The surface that this nanobody covers on a DSBA-like thioredoxin domain protein from Streptomyces is built from helices and neighbouring loops. It offers aromatic and aliphatic side chains, exposed backbone groups and charges of both signs.

Target: MQRQLVTYAFDAYCGWCYGFGPTVRAFAETNADRIEVRVLSGGLFTGPRAKPVGEYPYIPQADARIGELTGAVFGEGYAKAFAEGTAVLDSADAATALAALTRQAPERALEFAGALQRAWYVDGRSLSDPATLHAVAAGQGGIDPDAVLAAYADPGTRRAAREEFREVRRLGVESFPSLLLHTPDGVRRLGGPMTTAQELTHAIGAR

Starting nanobody: QVQLQESGGGLVQPGGSLRLSCAASGTIISDYGMGWYRQAPGKERELVASIINYGIPWYAESVEGRFTISRDNVKNTLYLQMNSLKPEDTAMYYCRDFFSDSWGQGTQVTVSS

Folding the sequences together gives this model.
């Protein structure tokens, strides 16, 4: 029997996804022998929603709540970027950046997602800036930053990232983050942003 | 513990309008998301519209352009404005809080001439 497929639907600009990162990584590590985690970007800020961060007045309140409930750290660089208010939240750019990284090492997708999220939520670096992607790639062991930037520039990478948005909608995802277990009978939701790694492990069943 | 109470359903002619309300009480994490679902007789419950992270709305293709979801965080009330109603919109409409996975009891919408 092959490992069961679990889809993690998220967005790099989603604060609840940032707060859930440690949990989903622990869940994937604990169950690596029996699950395969596929990471899909959901496209939270696409088209007309790709606006400067300063045009989203509810973000500071949401971030405070997320930090309180999850322990997630929102860094000084992020606070400065938000105060300036000009960085455009573009989920297509962020998803393309993640796809460029995962082309180099598909099995490290959760690790790369975390690194991109920290670049924004700790350091306040735009995920639309190729310099951000270069720096993230350089910080990963065994990853060639020039190869990542070449992949980012390849229009096929952007097309693949946008196809992930369509797949997330096809899967019926209601909000981010979502974990979905694929079974012969269909797709079943495992939990949401406050579900613990132990609860997720229980939900996939006994070994 | 979250409790949800829908209201505003009724009988309306094709092309008409209704506004559904969902009053929420208890501990609410509105910044994760809430949504409206519907279930026609013999059909499965389907997501119609939601407001998720940071107030971002989403709509099923069948209702986009006709329905508008909104939320009043002071009143803790989720709304669904339904315009240009069609017989195919006839269903029991349910409110759901995604964080607590709580559901309301539903309000009936019937579109008939």

Numbering runs sequentially along each chain, without an antibody scheme. All structures and effects on binding are computed rather than measured, and may be mistaken.

At the outset, the binder's CDR1 reaches target Trp16 and the Ser175 to Pro177 loop, CDR2 covers Leu44 and Phe45, and CDR3 lies by Glu174, Pro193 and Met194. Every mutation is in the binder.

## Candidate 1: Y32T

Y32T, in CDR1, is predicted to be harmful. Binder Tyr32 rests against target Trp16, Ser175, Phe176 and Pro193, and hydrogen-bonds to the Pro177 backbone and, through its own backbone, to Ser175. Threonine keeps no stable contact, probably because it is too short. Binder Ile29 and Asp31 also lose their contacts, suggesting that the tyrosine steadies its loop.

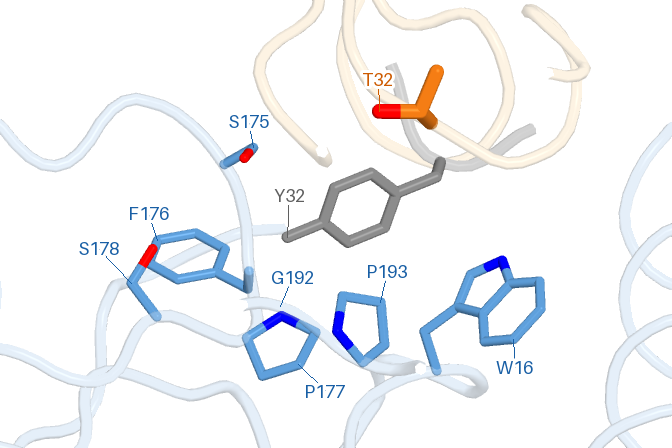
Y32T near target Trp16, Phe176 and Pro193, with the old side chain gray, the new one orange and target residues blue. Each close-up shows one of several predicted models, with close polar atoms joined by dashes; the text goes by what most predictions agree on, which may be fewer bonds.

## Candidate 2: Y54L

The prediction for Y54L, in CDR2, is also harmful. Binder Tyr54 lies among target Leu44, Phe45, Ile59 and Ala62 and hydrogen-bonds to the Gly15 backbone. Leucine keeps Phe45 and Ile59 and adds Tyr56, but loses the rest, while binder Ile29 leaves target Trp16 and Arg65. Hydrophobicity alone seems insufficient where tyrosine supplies both a ring and a polar tip.

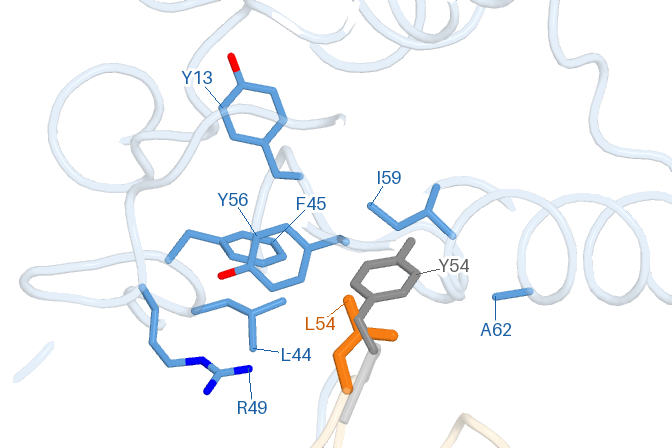
Y54L among target Leu44, Phe45, Tyr56 and Ile59.

## Candidate 3: Y32N and I56T

Together, Y32N and I56T are predicted to be very harmful. They remove the CDR1 tyrosine ring and trim a CDR2 isoleucine that touches target Leu44, Phe45 and Arg49. No reliable binding arrangement emerges, so the new contacts are unknown and neither mutation can yet be singled out.

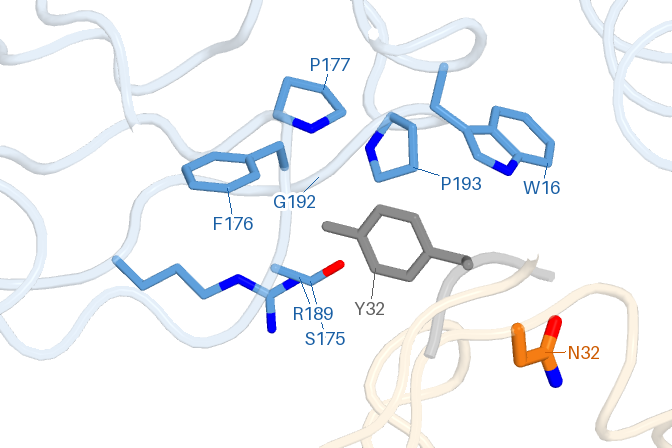
Y32N, overlaid on the earlier design's pose, near target Trp16, Phe176 and Pro193.

## Candidate 4: Y32N

Y32N alone is predicted to do severe harm. Of the tyrosine's partners, asparagine retains only target Pro193, and binder Ile29 and Phe98 lose their contacts too. A short amide apparently cannot span this site, which could account for the previous result. The contacts do not explain why it fares worse than threonine.

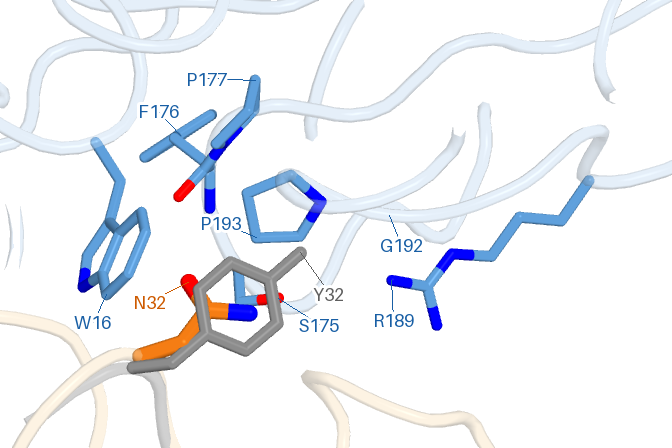
Y32N beside target Trp16, Phe176 and Pro193.

## Candidate 5: F99W

F99W, in CDR3, is predicted to be harmless, though no improvement. Tryptophan meets the same target residues as phenylalanine: Trp16, Pro193 and Met194. Nearby, target Trp16 trades contact with binder Tyr32 for contact with Asp31. The larger ring seems to fit without adding much, and the starting nanobody remains the best design so far.

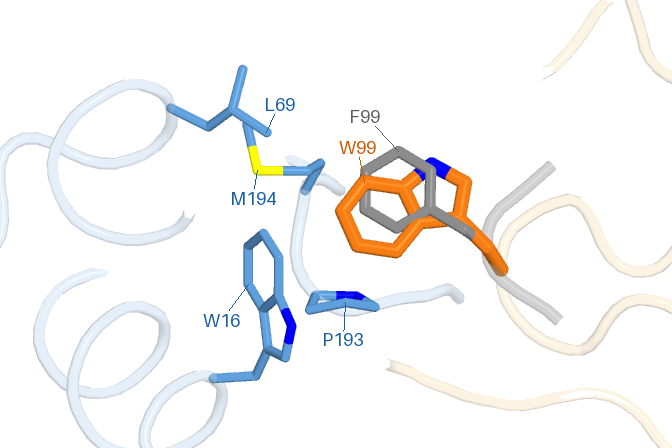
F99W against target Trp16, Pro193 and Met194.

## Candidate 6: R96D

Great harm is predicted for R96D. Binder Arg96, in CDR3, forms a salt bridge with target Glu174, although it also lies near the like charge of Arg189. With aspartate, the complex cannot be modelled reliably. The likely cause is that a short acid breaks the bridge and brings negative charge toward Glu174, outweighing any relief near Arg189.

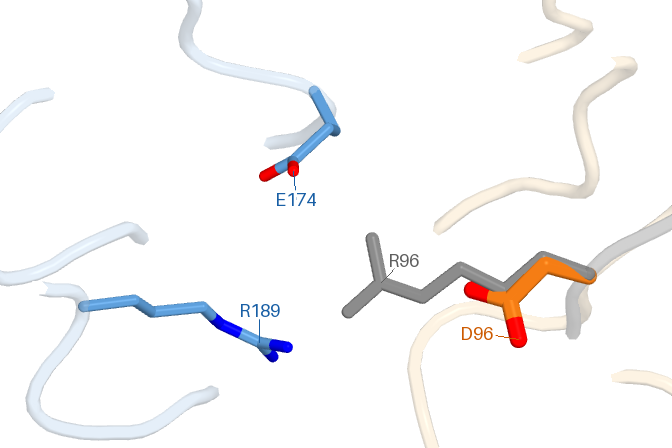
R96D, overlaid on the earlier design's pose, near target Glu174 and Arg189.

## Candidate 7: Y32E and I56M

The pairing of Y32E and I56M is predicted to be highly harmful. No trustworthy pose is found. Glutamate would put a charge where the tyrosine ring meets target Trp16 and Phe176, while methionine puts a longer, flexible chain by Leu44 and Phe45. Earlier results make position 32 the likelier cause, but the effects are not separated.

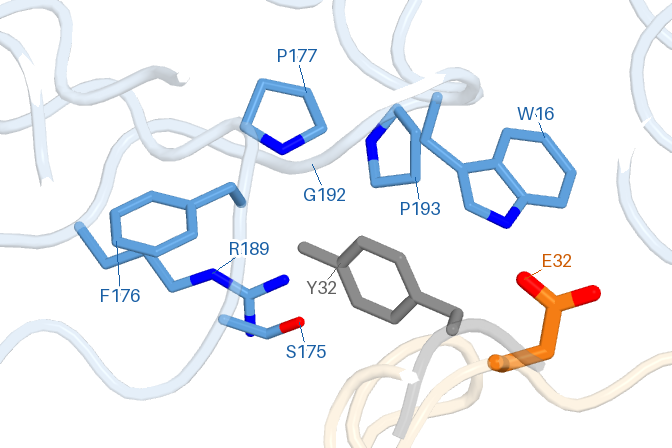
Y32E, overlaid on the earlier design's pose, near target Trp16, Phe176 and Pro177.

## Candidate 8: I56T

By itself, I56T comes out as harmless in the prediction, with no real gain. Threonine gives up target Phe45, keeps Leu44 and Arg49, and adds a hydrogen bond to Arg49, which binder Pro57 now touches too. A polar gain plausibly offsets a hydrophobic loss. This further implicates Y32N in candidate 3, and Ile56 stays.

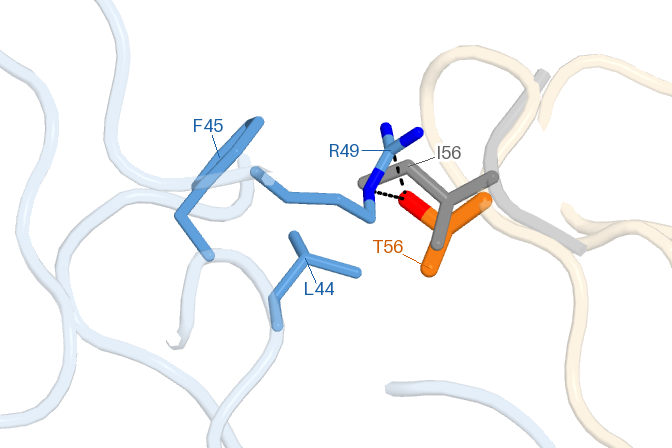
I56T beside target Leu44, Phe45 and Arg49.

## Candidate 9: I29Y and F98M

I29Y and F98M are jointly predicted to be helpful. In CDR1, Tyr29 keeps the isoleucine's contact with target Arg65 but not Trp16. In CDR3, Met98 only grazes target Glu174 and Ser175, where phenylalanine leaned on Glu174. Binder Tyr32 exchanges its backbone hydrogen bond to Ser175 for side-chain bonds to Ser175 and Arg189, and framework Tyr37 settles against Glu174.

The benefit may come from these neighbouring adjustments, and neither mutation can be credited alone. Both are carried forward in the best design so far.

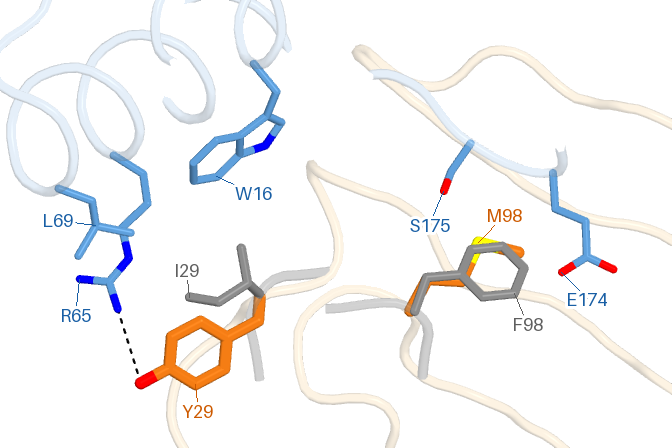
I29Y and F98M near target Trp16, Arg65, Glu174 and Ser175.

## Candidate 10: F99A

Added to that design, F99A is predicted to be helpful. Alanine keeps target Pro193 but releases Trp16 and Met194, and binder Tyr29 takes up both. The backbone of binder Ile28 gains a hydrogen bond to target Arg65, while the Tyr32 side chain loses its bond to Ser175.

Removing the ring seems to make room for Tyr29. Bulk at position 99 was tolerated alongside Ile29, so the benefit may depend on this partner. F99A joins the best design so far.

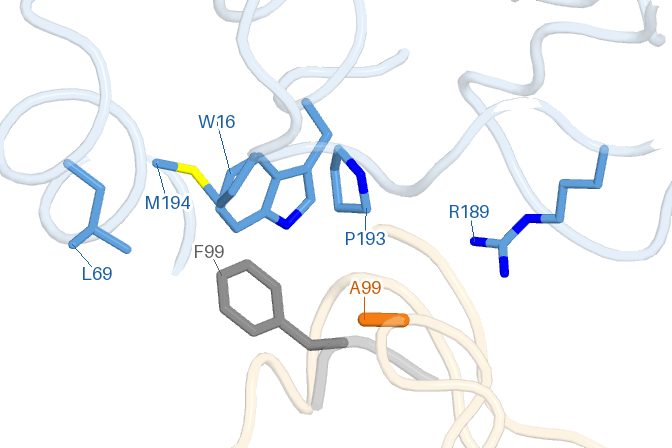
F99A near target Trp16, Pro193 and Met194.

## Candidate 11: Y29S and Y32F

Combining Y29S with Y32F is predicted to be very harmful. Binder Tyr29 now lies against target Trp16, Leu69 and Met194, whereas serine merely brushes Arg65. Phe32 preserves most of the ring contacts, but the hydrogen bonds to target Ser175, Pro177 and Ser178 disappear. Binder Asn53 also loses a bond to Ser175. Lost hydrophobic cover and lost polar anchoring could each matter.

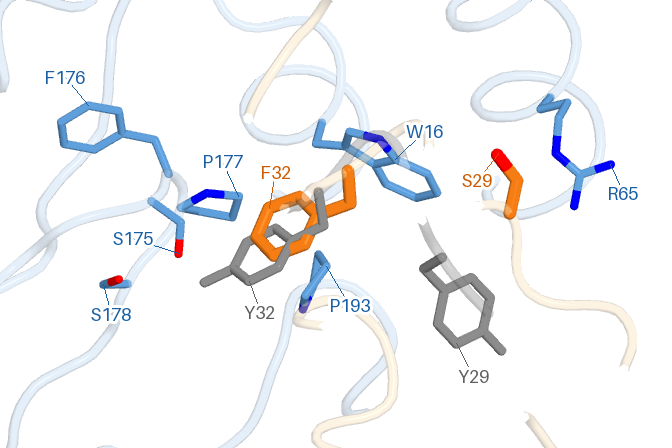
Y29S and Y32F near target Trp16, Arg65, Pro177 and Ser178.

## Candidate 12: D31L

For D31L, in CDR1, the predicted harm is large. Leucine keeps the aspartate's contact with target Ala62 and adds Gln61. However, binder Tyr29 loses target Trp16 and Leu69, and Ile28 loses its backbone bond to Arg65. Aspartate may help hold the loop in a shape that serves its neighbours.

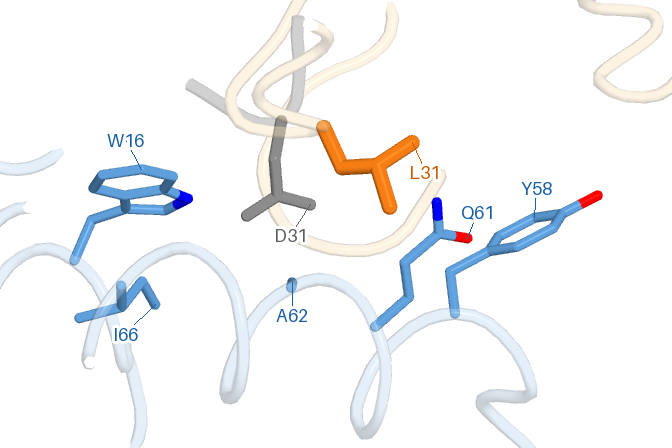
D31L beside target Gln61 and Ala62.

## Candidate 13: Y29R and A99S

Y29R with A99S is predicted to be strongly harmful. Arginine keeps target Met194 but loses Trp16 and Leu69, and serine lacks the alanine's steady contact with Pro193. Both mutations make a hydrophobic patch's partners more polar, which probably suits it poorly, though their shares are unknown.

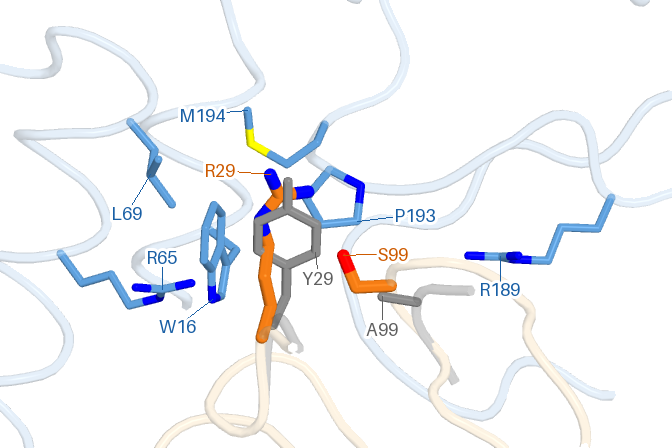
Y29R and A99S near target Trp16, Leu69, Pro193 and Met194.

## Candidate 14: I56W

I56W proves very harmful in the prediction. Tryptophan leaves the isoleucine's partners, target Leu44 and Phe45, for Arg49 and Tyr56. Binder Tyr54 also loses the hydrogen bonds it makes to target Asp63 and Tyr121 in the best design so far. Since compact threonine was tolerated earlier, excess bulk probably unsettles CDR2.

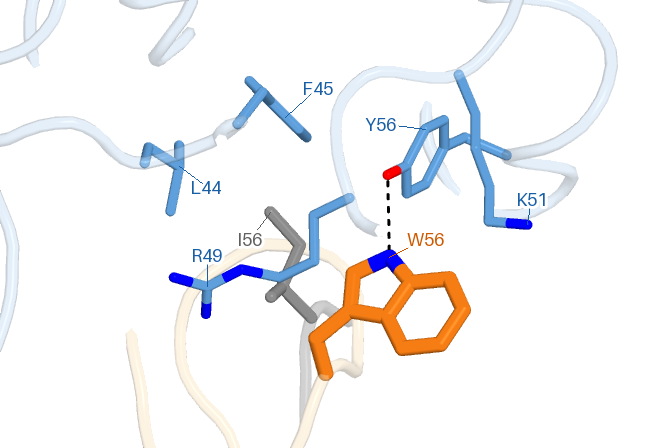
I56W near target Leu44, Phe45, Arg49 and Tyr56.

## Candidate 15: Y32Q

Y32Q is predicted to cause major harm. Glutamine still reaches target Trp16, Phe176 and Pro193, and hydrogen-bonds to Ser175 and the backbones of Phe176 and Pro177. The tyrosine's bond to Ser178 is lost, as is that between binder Asn53 and target Ser175. The surviving contacts understate the damage, perhaps because a flexible amide fills the site less well than a rigid ring.

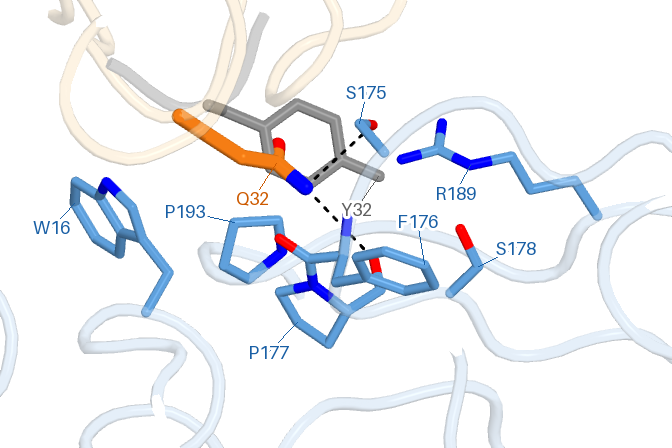
Y32Q among target Trp16, Ser175, Phe176, Pro177 and Ser178.

## The resulting design

The best design overall is candidate 10, carrying I29Y, F98M and F99A. It is predicted to bind far better than the starting nanobody, with a confidently modelled interface.

Final nanobody: QVQLQESGGGLVQPGGSLRLSCAASGTIYSDYGMGWYRQAPGKERELVASIINYGIPWYAESVEGRFTISRDNVKNTLYLQMNSLKPEDTAMYYCRDMASDSWGQGTQVTVSS

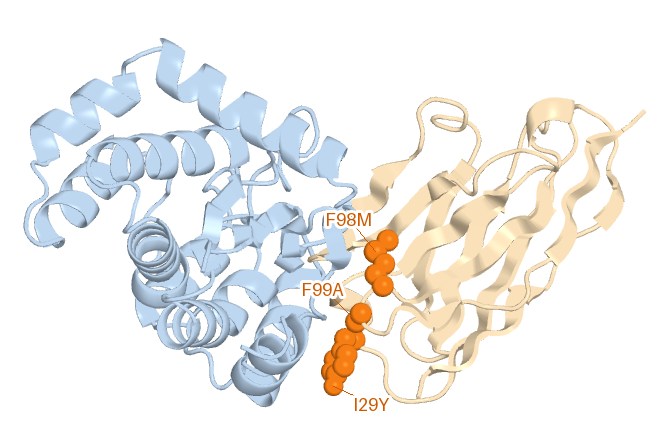
The whole final complex, with the target pale blue, the binder pale orange and the side chains that differ from the start as orange spheres.

## What the target wants

The predictions favor tyrosines at binder positions 32 and 54, where a ring can cover nonpolar surface while a hydroxyl finds polar partners. Tyr32 occupies the site between target Trp16, Pro193 and the Ser175 to Ser178 segment. Tyr54 lies by target Phe45 and Ile59 and bonds to Gly15, Asp63 and Tyr121. Binder Arg96 supplies the positive charge for target Glu174.

They also favor an aromatic residue at binder position 29, against target Trp16, Leu69 and Met194, paired with a small alanine at 99. Met98 accompanies them, though its own contribution is untested. Position 56 suits a compact, branched side chain beside target Leu44, and Asp31 is best retained.

The changes to avoid, on these predictions, are smaller polar residues at 32, leucine at 31 or 54, an acid at 96 and a bulky ring at 56. Polar replacements at 29 and 99 are suspect, though tested only in combinations. An added contact appears to be worth little if it displaces those of the neighbouring residues.